User: What is the target, and where does the binder sit on it?

Advisor: It is a CFEM domain-containing protein from the fungal family Aspergillaceae, possibly just one domain of it. The site is an almost entirely helical surface in the C-terminal half of the sequence.

User: The target sequence is: MKLSISALLLASLTALTSAASINDIPQCARPCLEDAIKSKTSCAVTDSNCVCSGDNFSKVQGAATGCVLDACGSDTALNQVLPAAQKICG

The starting binder, a nanobody, is: QVQLQESGGGLVQAGGSLRLSCAASGTLSGVIFRGWYRQAPGKEREFVATIFNSGLTVYADSVKGRFTISRDNAKNTVYLQMNSLKPEDTAVYYCAVLRFSGKLKMYWGQGTQVTVSS

Computed backbone of the complex, before any changes:
């Protein structure tokens, strides 16, 4: 019981402490996302709750997708950037 | 909320072809893309191909030129045409849908086995 409880607590703290932001995104995608957030929303770049809310998510995704694919390549975009986005807005 | 049903998997010799299908049902508003991932034994699930609602297609480098994703919107179905198959393509292939409706969520089918023998 003791090691399993510690592992669950660490996993829970990791999930809570990894309240994700754009800073958790691979570096190749960050300029794309920052530009999309600034141009398409009134959100602060680090305010993930704002970016993930309402129409803001769709606006950012629509504006950033091509840039992210070009800057990161498809393998990095779909294998690394996408899971990070799911962690942030999931 | 999204149900996905794959079909078309099986056993094929190297150099052969297969066509996978994925029919989608349920709540399909907010879909960003539909696509295919695969998982070989002992490996992590990896991206294969996606088609965005805009029609933009994106492929993993390992399948470019051999695999083609397409869709039939009237049937809510996406297809993966797999040509020039290699033993390295052996995996369970999963249909995937990425949807946003307040939360960004990936939906998965149950998978279809593709086995490529040499």
């Amino acid at each position: 019981m003791k090691l399993s409880i510690s592992a669950l607590l660490l996993a829970s703290l990791t999930a809570l402490t990894s309240a994700a932001s754009i800073n958790d995104i691979p570096q190749c995608a960050r300029p794309c996302l920052e530009d999309a957030i600034k141009s398409k929303t009134s959100c602060a770049v680090t305010d993930s709750n704002c970016v993930c809310s309402g129409d803001n998510f769709s606006k950012v995704q629509g504006a950033a997708t091509g840039c992210v694919l070009d800057a990161c390549g498809s393998d990095t975009a779909l294998n690394q950037v996408l899971p990070a986005a799911q962690k942030i807005c999931g | 909320q999204v149900q996905l049903q794959e079909s078309g998997g099986g056993l094929v010799q190297a150099g052969g072809s297969l066509r996978l299908s994925c029919a989608a049902s349920g709540t399909l508003s907010g879909v960003i893309f539909r696509g295919w991932y695969r998982q070989a034994p002992g490996k992590e699930r990896e991206f294969v191909a996606t088609i965005f609602n805009s029609g933009l297609t994106v492929y993993a480098d390992s399948v470019k030129g051999r695999f083609t994703i397409s869709r039939d919107n009237a049937k809510n179905t996406v297809y993966l045409q797999m040509n020039s198959l290699k033993p390295e393509d052996t995996a369970v292939y999963y249909c995937a849908v990425l949807r946003f409706s307040g939360k960004l969520k990936m939906y998965w089918g149950q998978g279809t086995q593709v086995t490529v023998s040499s």

How do they meet?

Advisor: All structures and binding outcomes here are computed predictions, with nothing measured. Numbering runs sequentially along each chain, without an antibody scheme.

In the binder's CDR3, Leu104 lies against target Phe57, Ala85, Gln86 and Cys89, while the binder's Leu98 and Met106 meet target Leu82. CDR1 covers target Phe57, Gln61, Leu78 and Leu82, and CDR2 reaches target Thr65, Leu69 and Ser74. The framework adds hydrogen bonds to target Asp75, Leu78 and Asn79.

User: The first trial swaps Phe52Tyr, Phe100Ser and Lys103Arg into the binder. The old residues touch target Thr65, Phe57 and Gly90, respectively. Tighter or looser binding?

Advisor: Tighter, by prediction, so this becomes the incumbent, the best design so far and the base for further swaps. Binder Tyr52 and Arg103 keep the same partners, while Ser100 only grazes target Phe57. The contacts don't explain the gain, and no single swap can take the credit.

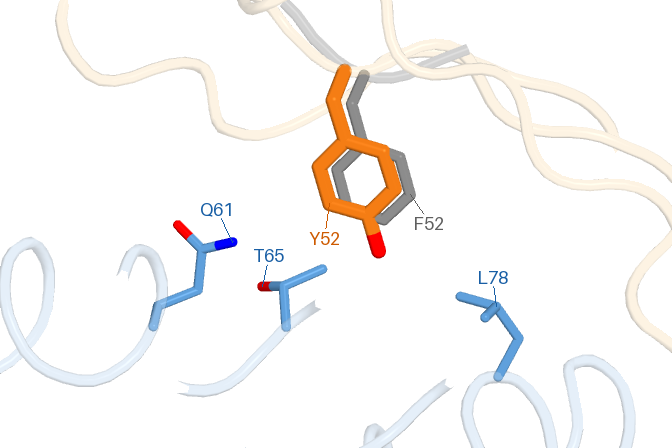
Phe52Tyr beside target Gln61, Thr65 and Leu78, with the old side chain gray, the new one orange and target residues blue. Only one of the repeated predictions is pictured each time, with dashes for its possible hydrogen bonds; the text counts only contacts that most of the models share.

User: Say we put Ser100Pro and Arg103His into CDR3, where the serine grazes target Phe57 and the arginine rests on target Gly90. Gain, loss or no real change?

Advisor: A large predicted loss. The complex has no reliable arrangement from which to read contacts. Proline may restrict the loop's shape, and histidine lacks arginine's reach and most of its charge, so either could be responsible.

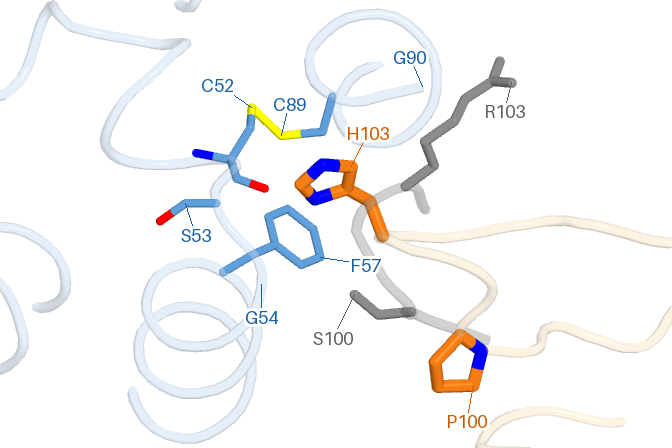
Ser100Pro and Arg103His, with target residues including Phe57, Cys89 and Gly90.

User: Binder Thr57 has no steady target contact, and binder Lys105 just brushes target Gln86. Does a variant with Thr57Arg and Lys105Arg lose or gain affinity?

Advisor: It gains predicted affinity and becomes the incumbent. Neither arginine adds a contact, though binder Ser100 now settles against target Phe57. The benefit may be indirect, and it can't be assigned to either swap.

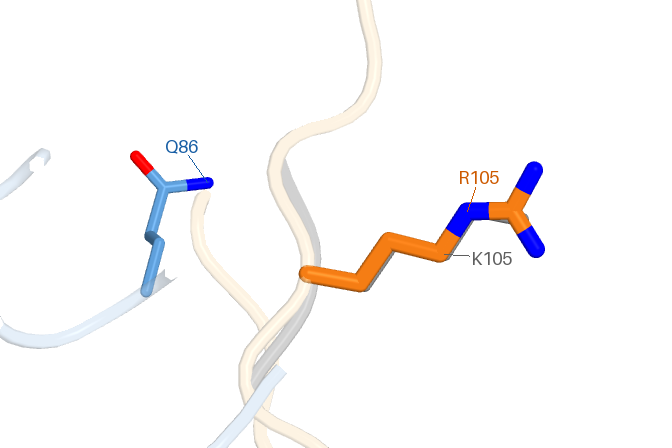
Lys105Arg beside target Gln86.

User: Binder Tyr59 hydrogen-bonds through its backbone to target Ser74. Describe the change in predicted affinity from Tyr59Trp.

Advisor: Predicted affinity holds about steady, and the incumbent keeps its tyrosine. Tryptophan makes the same bond, and is probably tolerated because that bond doesn't use the side chain.

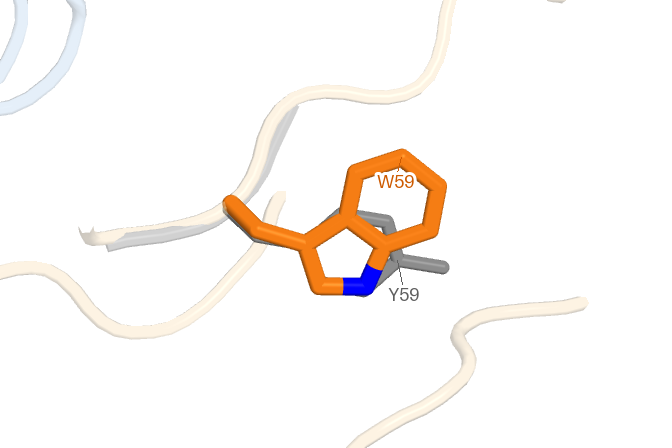
Tyr59Trp, with no target residue near enough to draw.

User: Binder Leu104 touches target Phe57, Ala85, Gln86 and Cys89, sharing a backbone hydrogen bond with the last. Binder Met106 touches target Leu82. Good or bad for binding: Leu104Tyr with Met106Leu?

Advisor: Very bad, in the prediction. The binder finds no dependable placement. Tyrosine may be too large for the leucine's space, or branched leucine may fit poorly where flexible methionine lies.

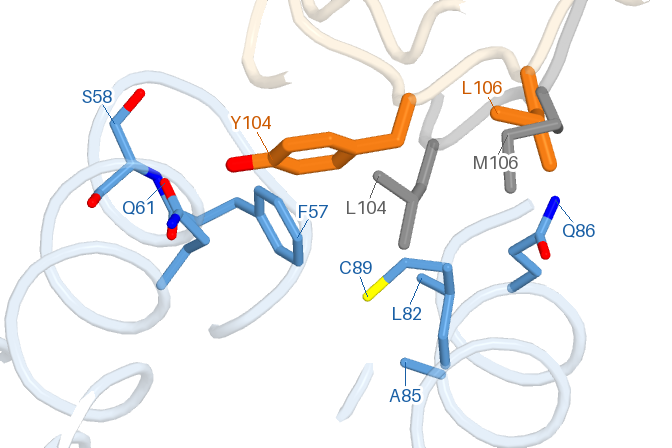
Leu104Tyr and Met106Leu overlaid on the incumbent's pose, with target residues including Phe57, Leu82 and Cys89.

User: Binder Arg103 rests on target Gly90. Tighter or looser after Arg103Ser alone?

Advisor: Predicted binding is much looser, and the docking becomes uncertain. Target Gly90 ends the chain shown, so a long, positive side chain might suit its terminal carboxylate, although no salt bridge is evident.

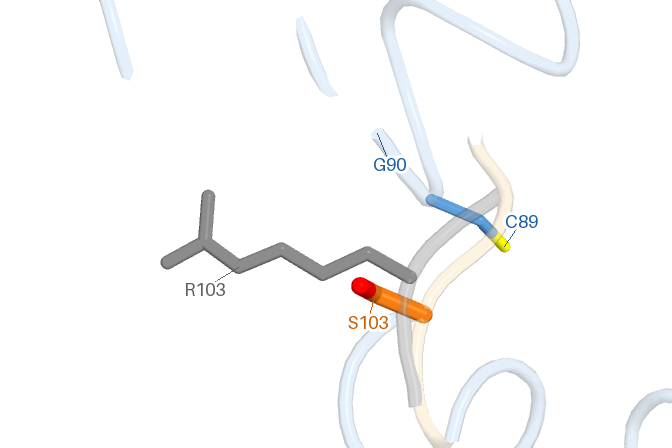
Arg103Ser overlaid on the incumbent's pose, near target Cys89 and Gly90.

User: Binder Ile32 touches target Phe57 and Gln61, and binder Tyr52 touches target Thr65. Say we introduce Ile32Trp and Tyr52Arg. Gain, loss or no real change?

Advisor: A large computed loss, with no trustworthy structure for the complex. Tryptophan could crowd the target helix, and arginine puts a charge where a ring packs. The trial doesn't separate these effects.

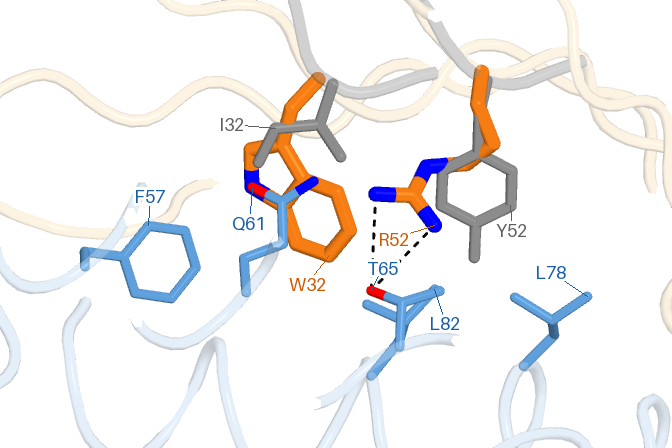
Ile32Trp and Tyr52Arg, with target residues including Phe57, Gln61 and Thr65.

User: Tyr52Val alone replaces that same ring on target Thr65. Does it lose or gain affinity relative to the incumbent?

Advisor: It loses a great deal of predicted affinity. Valine makes no lasting target contact, and the binder's Phe47, Ser100 and Leu104 lose their packing against target Ser74, Phe57 and Ala85, respectively. Valine seems too short to reach, and the whole binder may shift as a result.

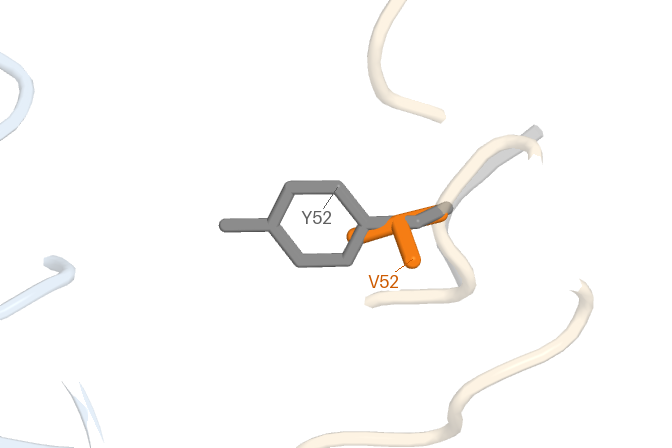
Tyr52Val, with the old binder overlaid on the new pose and no target residue near enough to draw.

User: Describe the change in predicted affinity when Tyr52Leu replaces the ring against target Thr65.

Advisor: Predicted affinity falls, though less steeply than with valine. Leucine only skims target Thr65, and the same three contacts disappear elsewhere, while binder Met106 picks up target Gln86. Its extra length may help, but apparently can't replace a broad aromatic face.

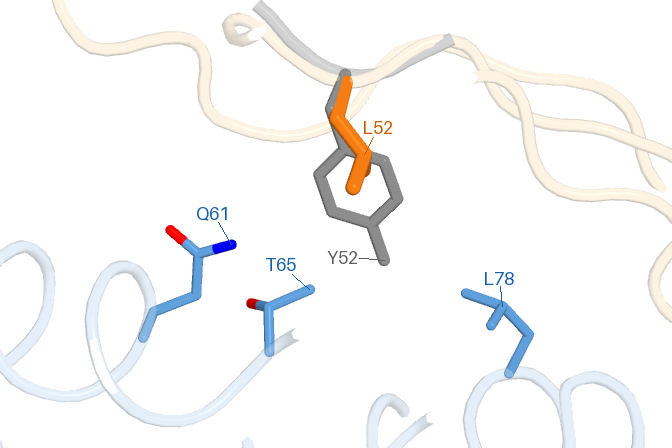
Tyr52Leu beside target Gln61, Thr65 and Leu78.

User: In the binder, Arg57 has no steady partner, Arg103 meets target Gly90, and Arg105 brushes target Gln86. Good or bad: Arg57Leu, Arg103Ser and Arg105Lys?

Advisor: Bad for predicted binding. The contacts are essentially unchanged, with serine still against target Gly90, so they don't explain it. Losing positive charge may matter. Yet the drop is smaller than with Arg103Ser alone, which argues against charge being the whole story.

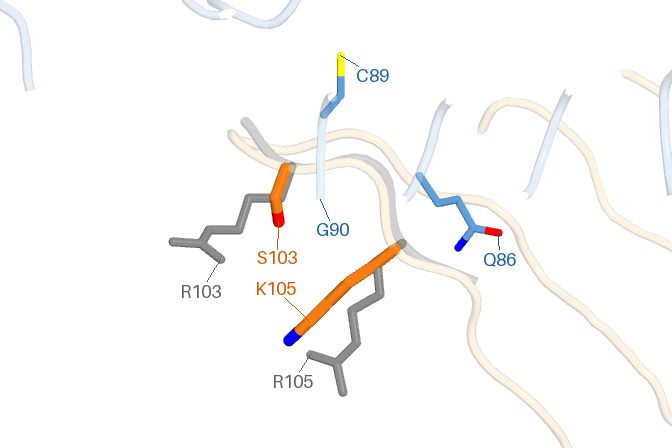
Arg103Ser and Arg105Lys beside target Gln86, Cys89 and Gly90.

User: Binder Met106 lies against target Leu82. Tighter or looser after Met106Asn?

Advisor: Far looser, as modelled, with no well-defined docking. Asparagine is shorter and polar, and a leucine side chain offers its amide no hydrogen bond. This single swap suggests that the position needs nonpolar packing.

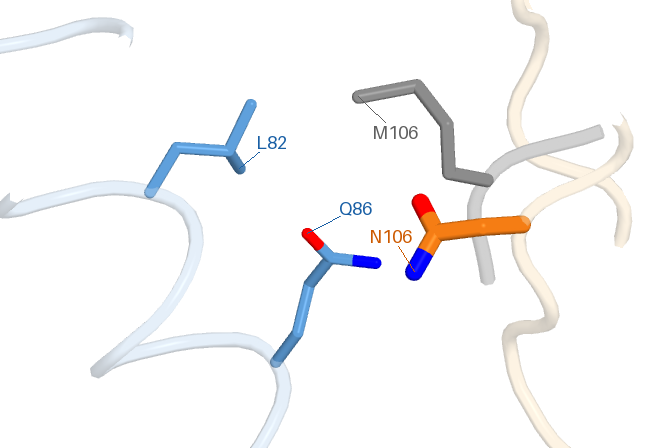
Met106Asn overlaid on the incumbent's pose, near target Leu82 and Gln86.

User: Say we make Phe33Leu, Tyr52Trp and Ser100Thr. The phenylalanine covers target Leu78 and Leu82, the tyrosine target Thr65, and the serine target Phe57. Gain, loss or no real change?

Advisor: No real change is predicted, so the incumbent stays. Binder Trp52 spreads across target Gln61, Thr65 and Leu78, but the new leucine barely reaches the two target leucines, and the threonine has no steady contact. The larger ring may offset those losses.

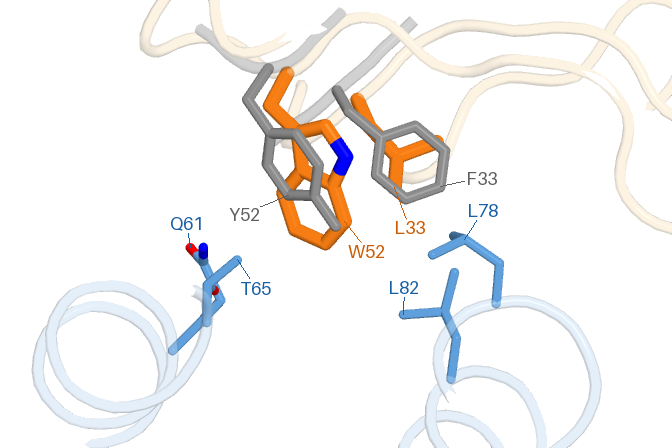
Tyr52Trp and Phe33Leu beside target Gln61, Thr65, Leu78 and Leu82.

User: The binder's Tyr59 bonds to target Ser74, its Arg103 meets target Gly90, and its Leu104 spans target Phe57, Ala85, Gln86 and Cys89. Does combining Tyr59Glu, Arg103Lys and Leu104Val lose or gain affinity?

Advisor: It loses heavily in predicted affinity. Glutamate and lysine keep the old contacts, and valine keeps the backbone bond but gives up target Ala85 and Gln86. The binder's Leu98 and Met106 take up that glutamine, while its Ser100 slips from target Phe57. Valine's shorter reach is a plausible cause, though the other swaps could contribute.

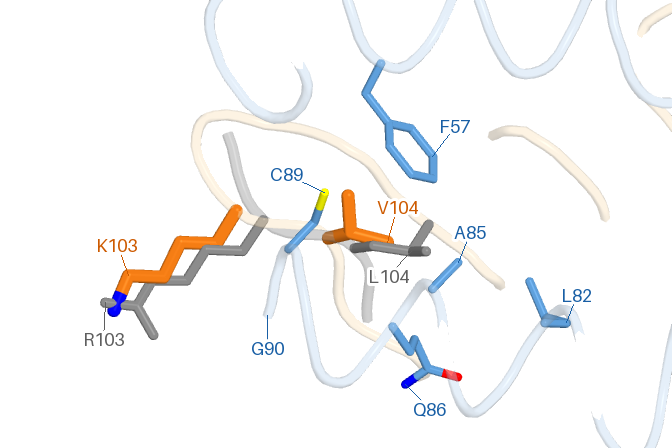
Leu104Val and Arg103Lys, with target residues including Phe57, Ala85, Gln86 and Gly90.

User: Binder Leu98 touches target Leu82, and binder Ser100 touches target Phe57. Describe the change in predicted affinity from Leu98Trp with Ser100Ile.

Advisor: Predicted affinity falls sharply. Both keep their partners, with tryptophan adding target Gln86 and isoleucine adding target Ser58, but binder Phe47 comes away from target Ser74. Extra bulk in CDR3 may tilt the binder, so more local contact needn't mean a better fit.

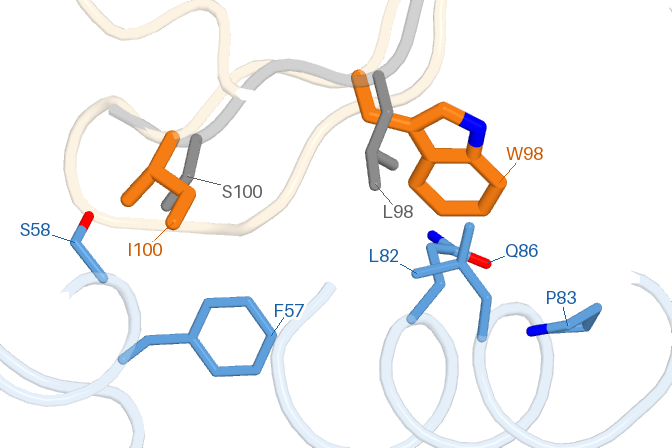
Leu98Trp and Ser100Ile, with target residues including Phe57, Ser58, Leu82 and Gln86.

User: Good or bad: Tyr52Gln, Gly102Leu and Leu104Ile? The tyrosine touches target Thr65, the glycine grazes target Cys52 and Cys89, and the leucine sits among target Phe57, Ala85, Gln86 and Cys89.

Advisor: Very bad for modelled binding. Glutamine only brushes target Thr65 and Leu69, and the new leucine only target Cys52. Isoleucine loses target Ala85, Gln86 and the backbone bond to Cys89. Binder Ile32 gains a backbone bond to target Gln61, but the binder's Phe47, Asp61 and Leu98 all lose packing. The missing ring and isoleucine's branching near the backbone are plausible causes, as is lost glycine flexibility.

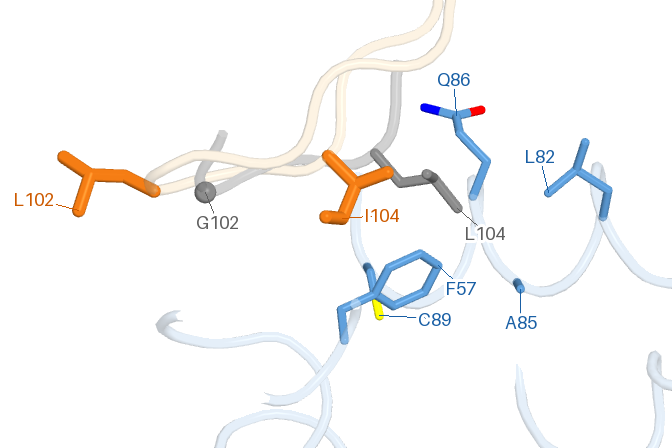
Leu104Ile and Gly102Leu, with target residues including Phe57, Ala85, Gln86 and Cys89.

User: The binder's Val58 touches target Leu69 and Ser74, its Ser100 target Phe57, and its Arg103 target Gly90. Tighter or looser after Val58Thr, Ser100Val and Arg103Phe?

Advisor: Much looser is the prediction, and no convincing pose emerges. Threonine would bring a hydroxyl to a partly nonpolar contact, valine adds branching to the loop, and phenylalanine removes a charge. Any of these might be responsible.

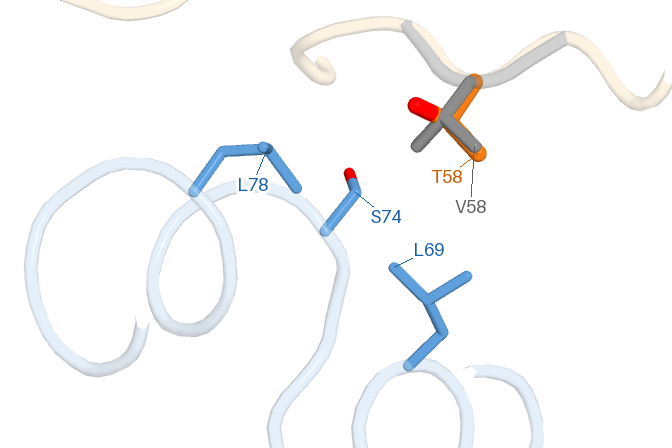
Val58Thr overlaid on the incumbent's pose, near target Leu69, Ser74 and Leu78.

User: Say we introduce Ile32Asn, Ser100Phe and Gly102Phe. The isoleucine touches target Phe57 and Gln61, the serine target Phe57, and the glycine grazes target Cys52 and Cys89. Gain, loss or no real change?

Advisor: A large predicted loss. Binder Phe100 lies against target Phe57, but asparagine loses that ring and only skims target Gln61. Binder Phe102 merely brushes target Cys52, and binder Phe47 leaves target Ser74. Lost nonpolar cover or a less flexible loop could explain it, though no swap is isolated.

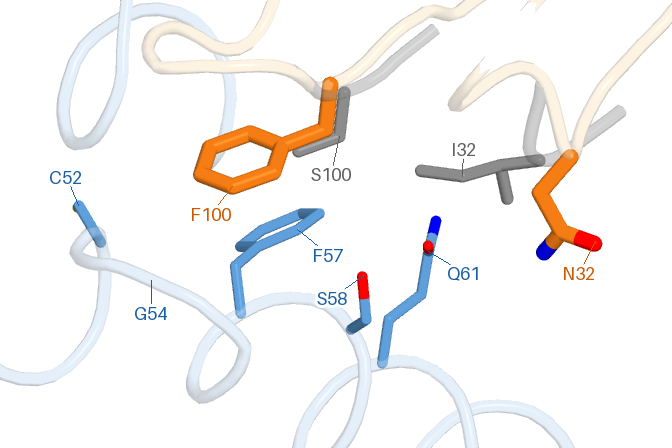
Ser100Phe and Ile32Asn, with target residues including Gly54, Phe57 and Gln61.

User: Binder Ser100 rests against target Phe57. Does Ser100Phe alone lose or gain affinity relative to the incumbent?

Advisor: It gains predicted affinity and becomes the incumbent. The restored phenylalanine also meets target Phe57, probably offering that ring more nonpolar surface than serine can. This points to Ile32Asn, Gly102Phe or both as the trouble in the previous trial, and suggests that the first trial gains despite Phe100Ser.

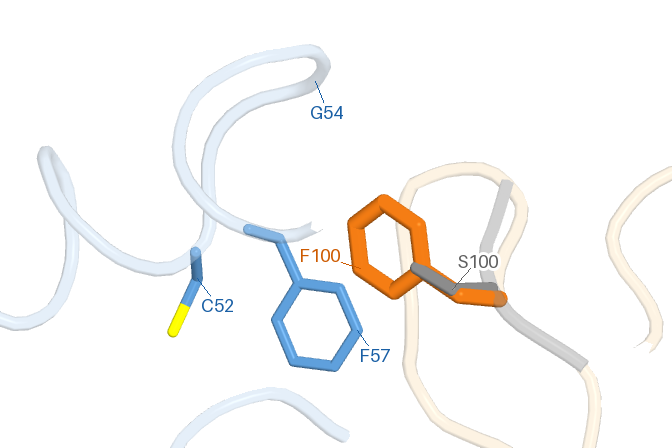
Ser100Phe beside target Cys52, Gly54 and Phe57.

User: Which design is best overall?

Advisor: The best is this last incumbent: QVQLQESGGGLVQAGGSLRLSCAASGTLSGVIFRGWYRQAPGKEREFVATIYNSGLRVYADSVKGRFTISRDNAKNTVYLQMNSLKPEDTAVYYCAVLRFSGRLRMYWGQGTQVTVSS

It differs from the start by Phe52Tyr, Thr57Arg, Lys103Arg and Lys105Arg. Its predicted binding is far better, and its interface is modelled with confidence.

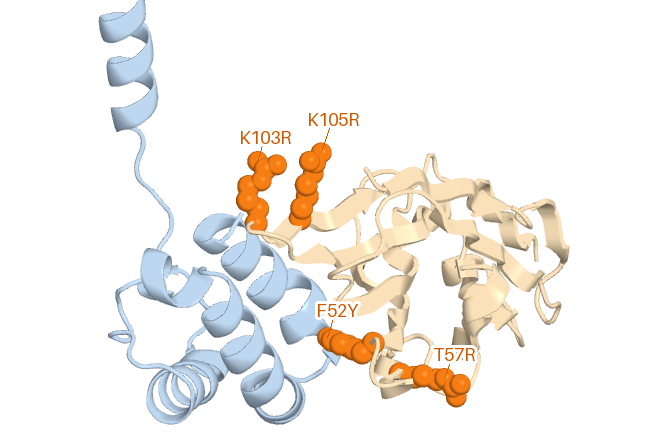
The whole final complex, with the target pale blue, the binder pale orange and side chains that differ from the start as orange spheres.

User: What does this target want from a binder?

Advisor: The predictions favor well-fitted nonpolar side chains over target Phe57, Leu78 and Leu82, supplied by the binder's Ile32, Phe33, Phe47, Leu98, Phe100, Leu104 and Met106. The best design also keeps the framework hydrogen bonds and the backbone bonds to target Ser74 and Cys89.

Single swaps in the binder give the clearest preferences: aromatic tyrosine over leucine or valine at 52, phenylalanine over serine at 100, arginine over serine at 103, and methionine over asparagine at 106. Position 59 accepts tyrosine or tryptophan. Arginines at 57 and 105 are favored as a pair, for reasons the contacts leave open.

Combined swaps suggest, less firmly, keeping the binder's Ile32, Gly102 and especially Leu104, where every replacement tried accompanies a large predicted loss. Overall, the predictions favor designs that avoid shortening the packing side chains, making them polar, or adding bulk where the fit is already close.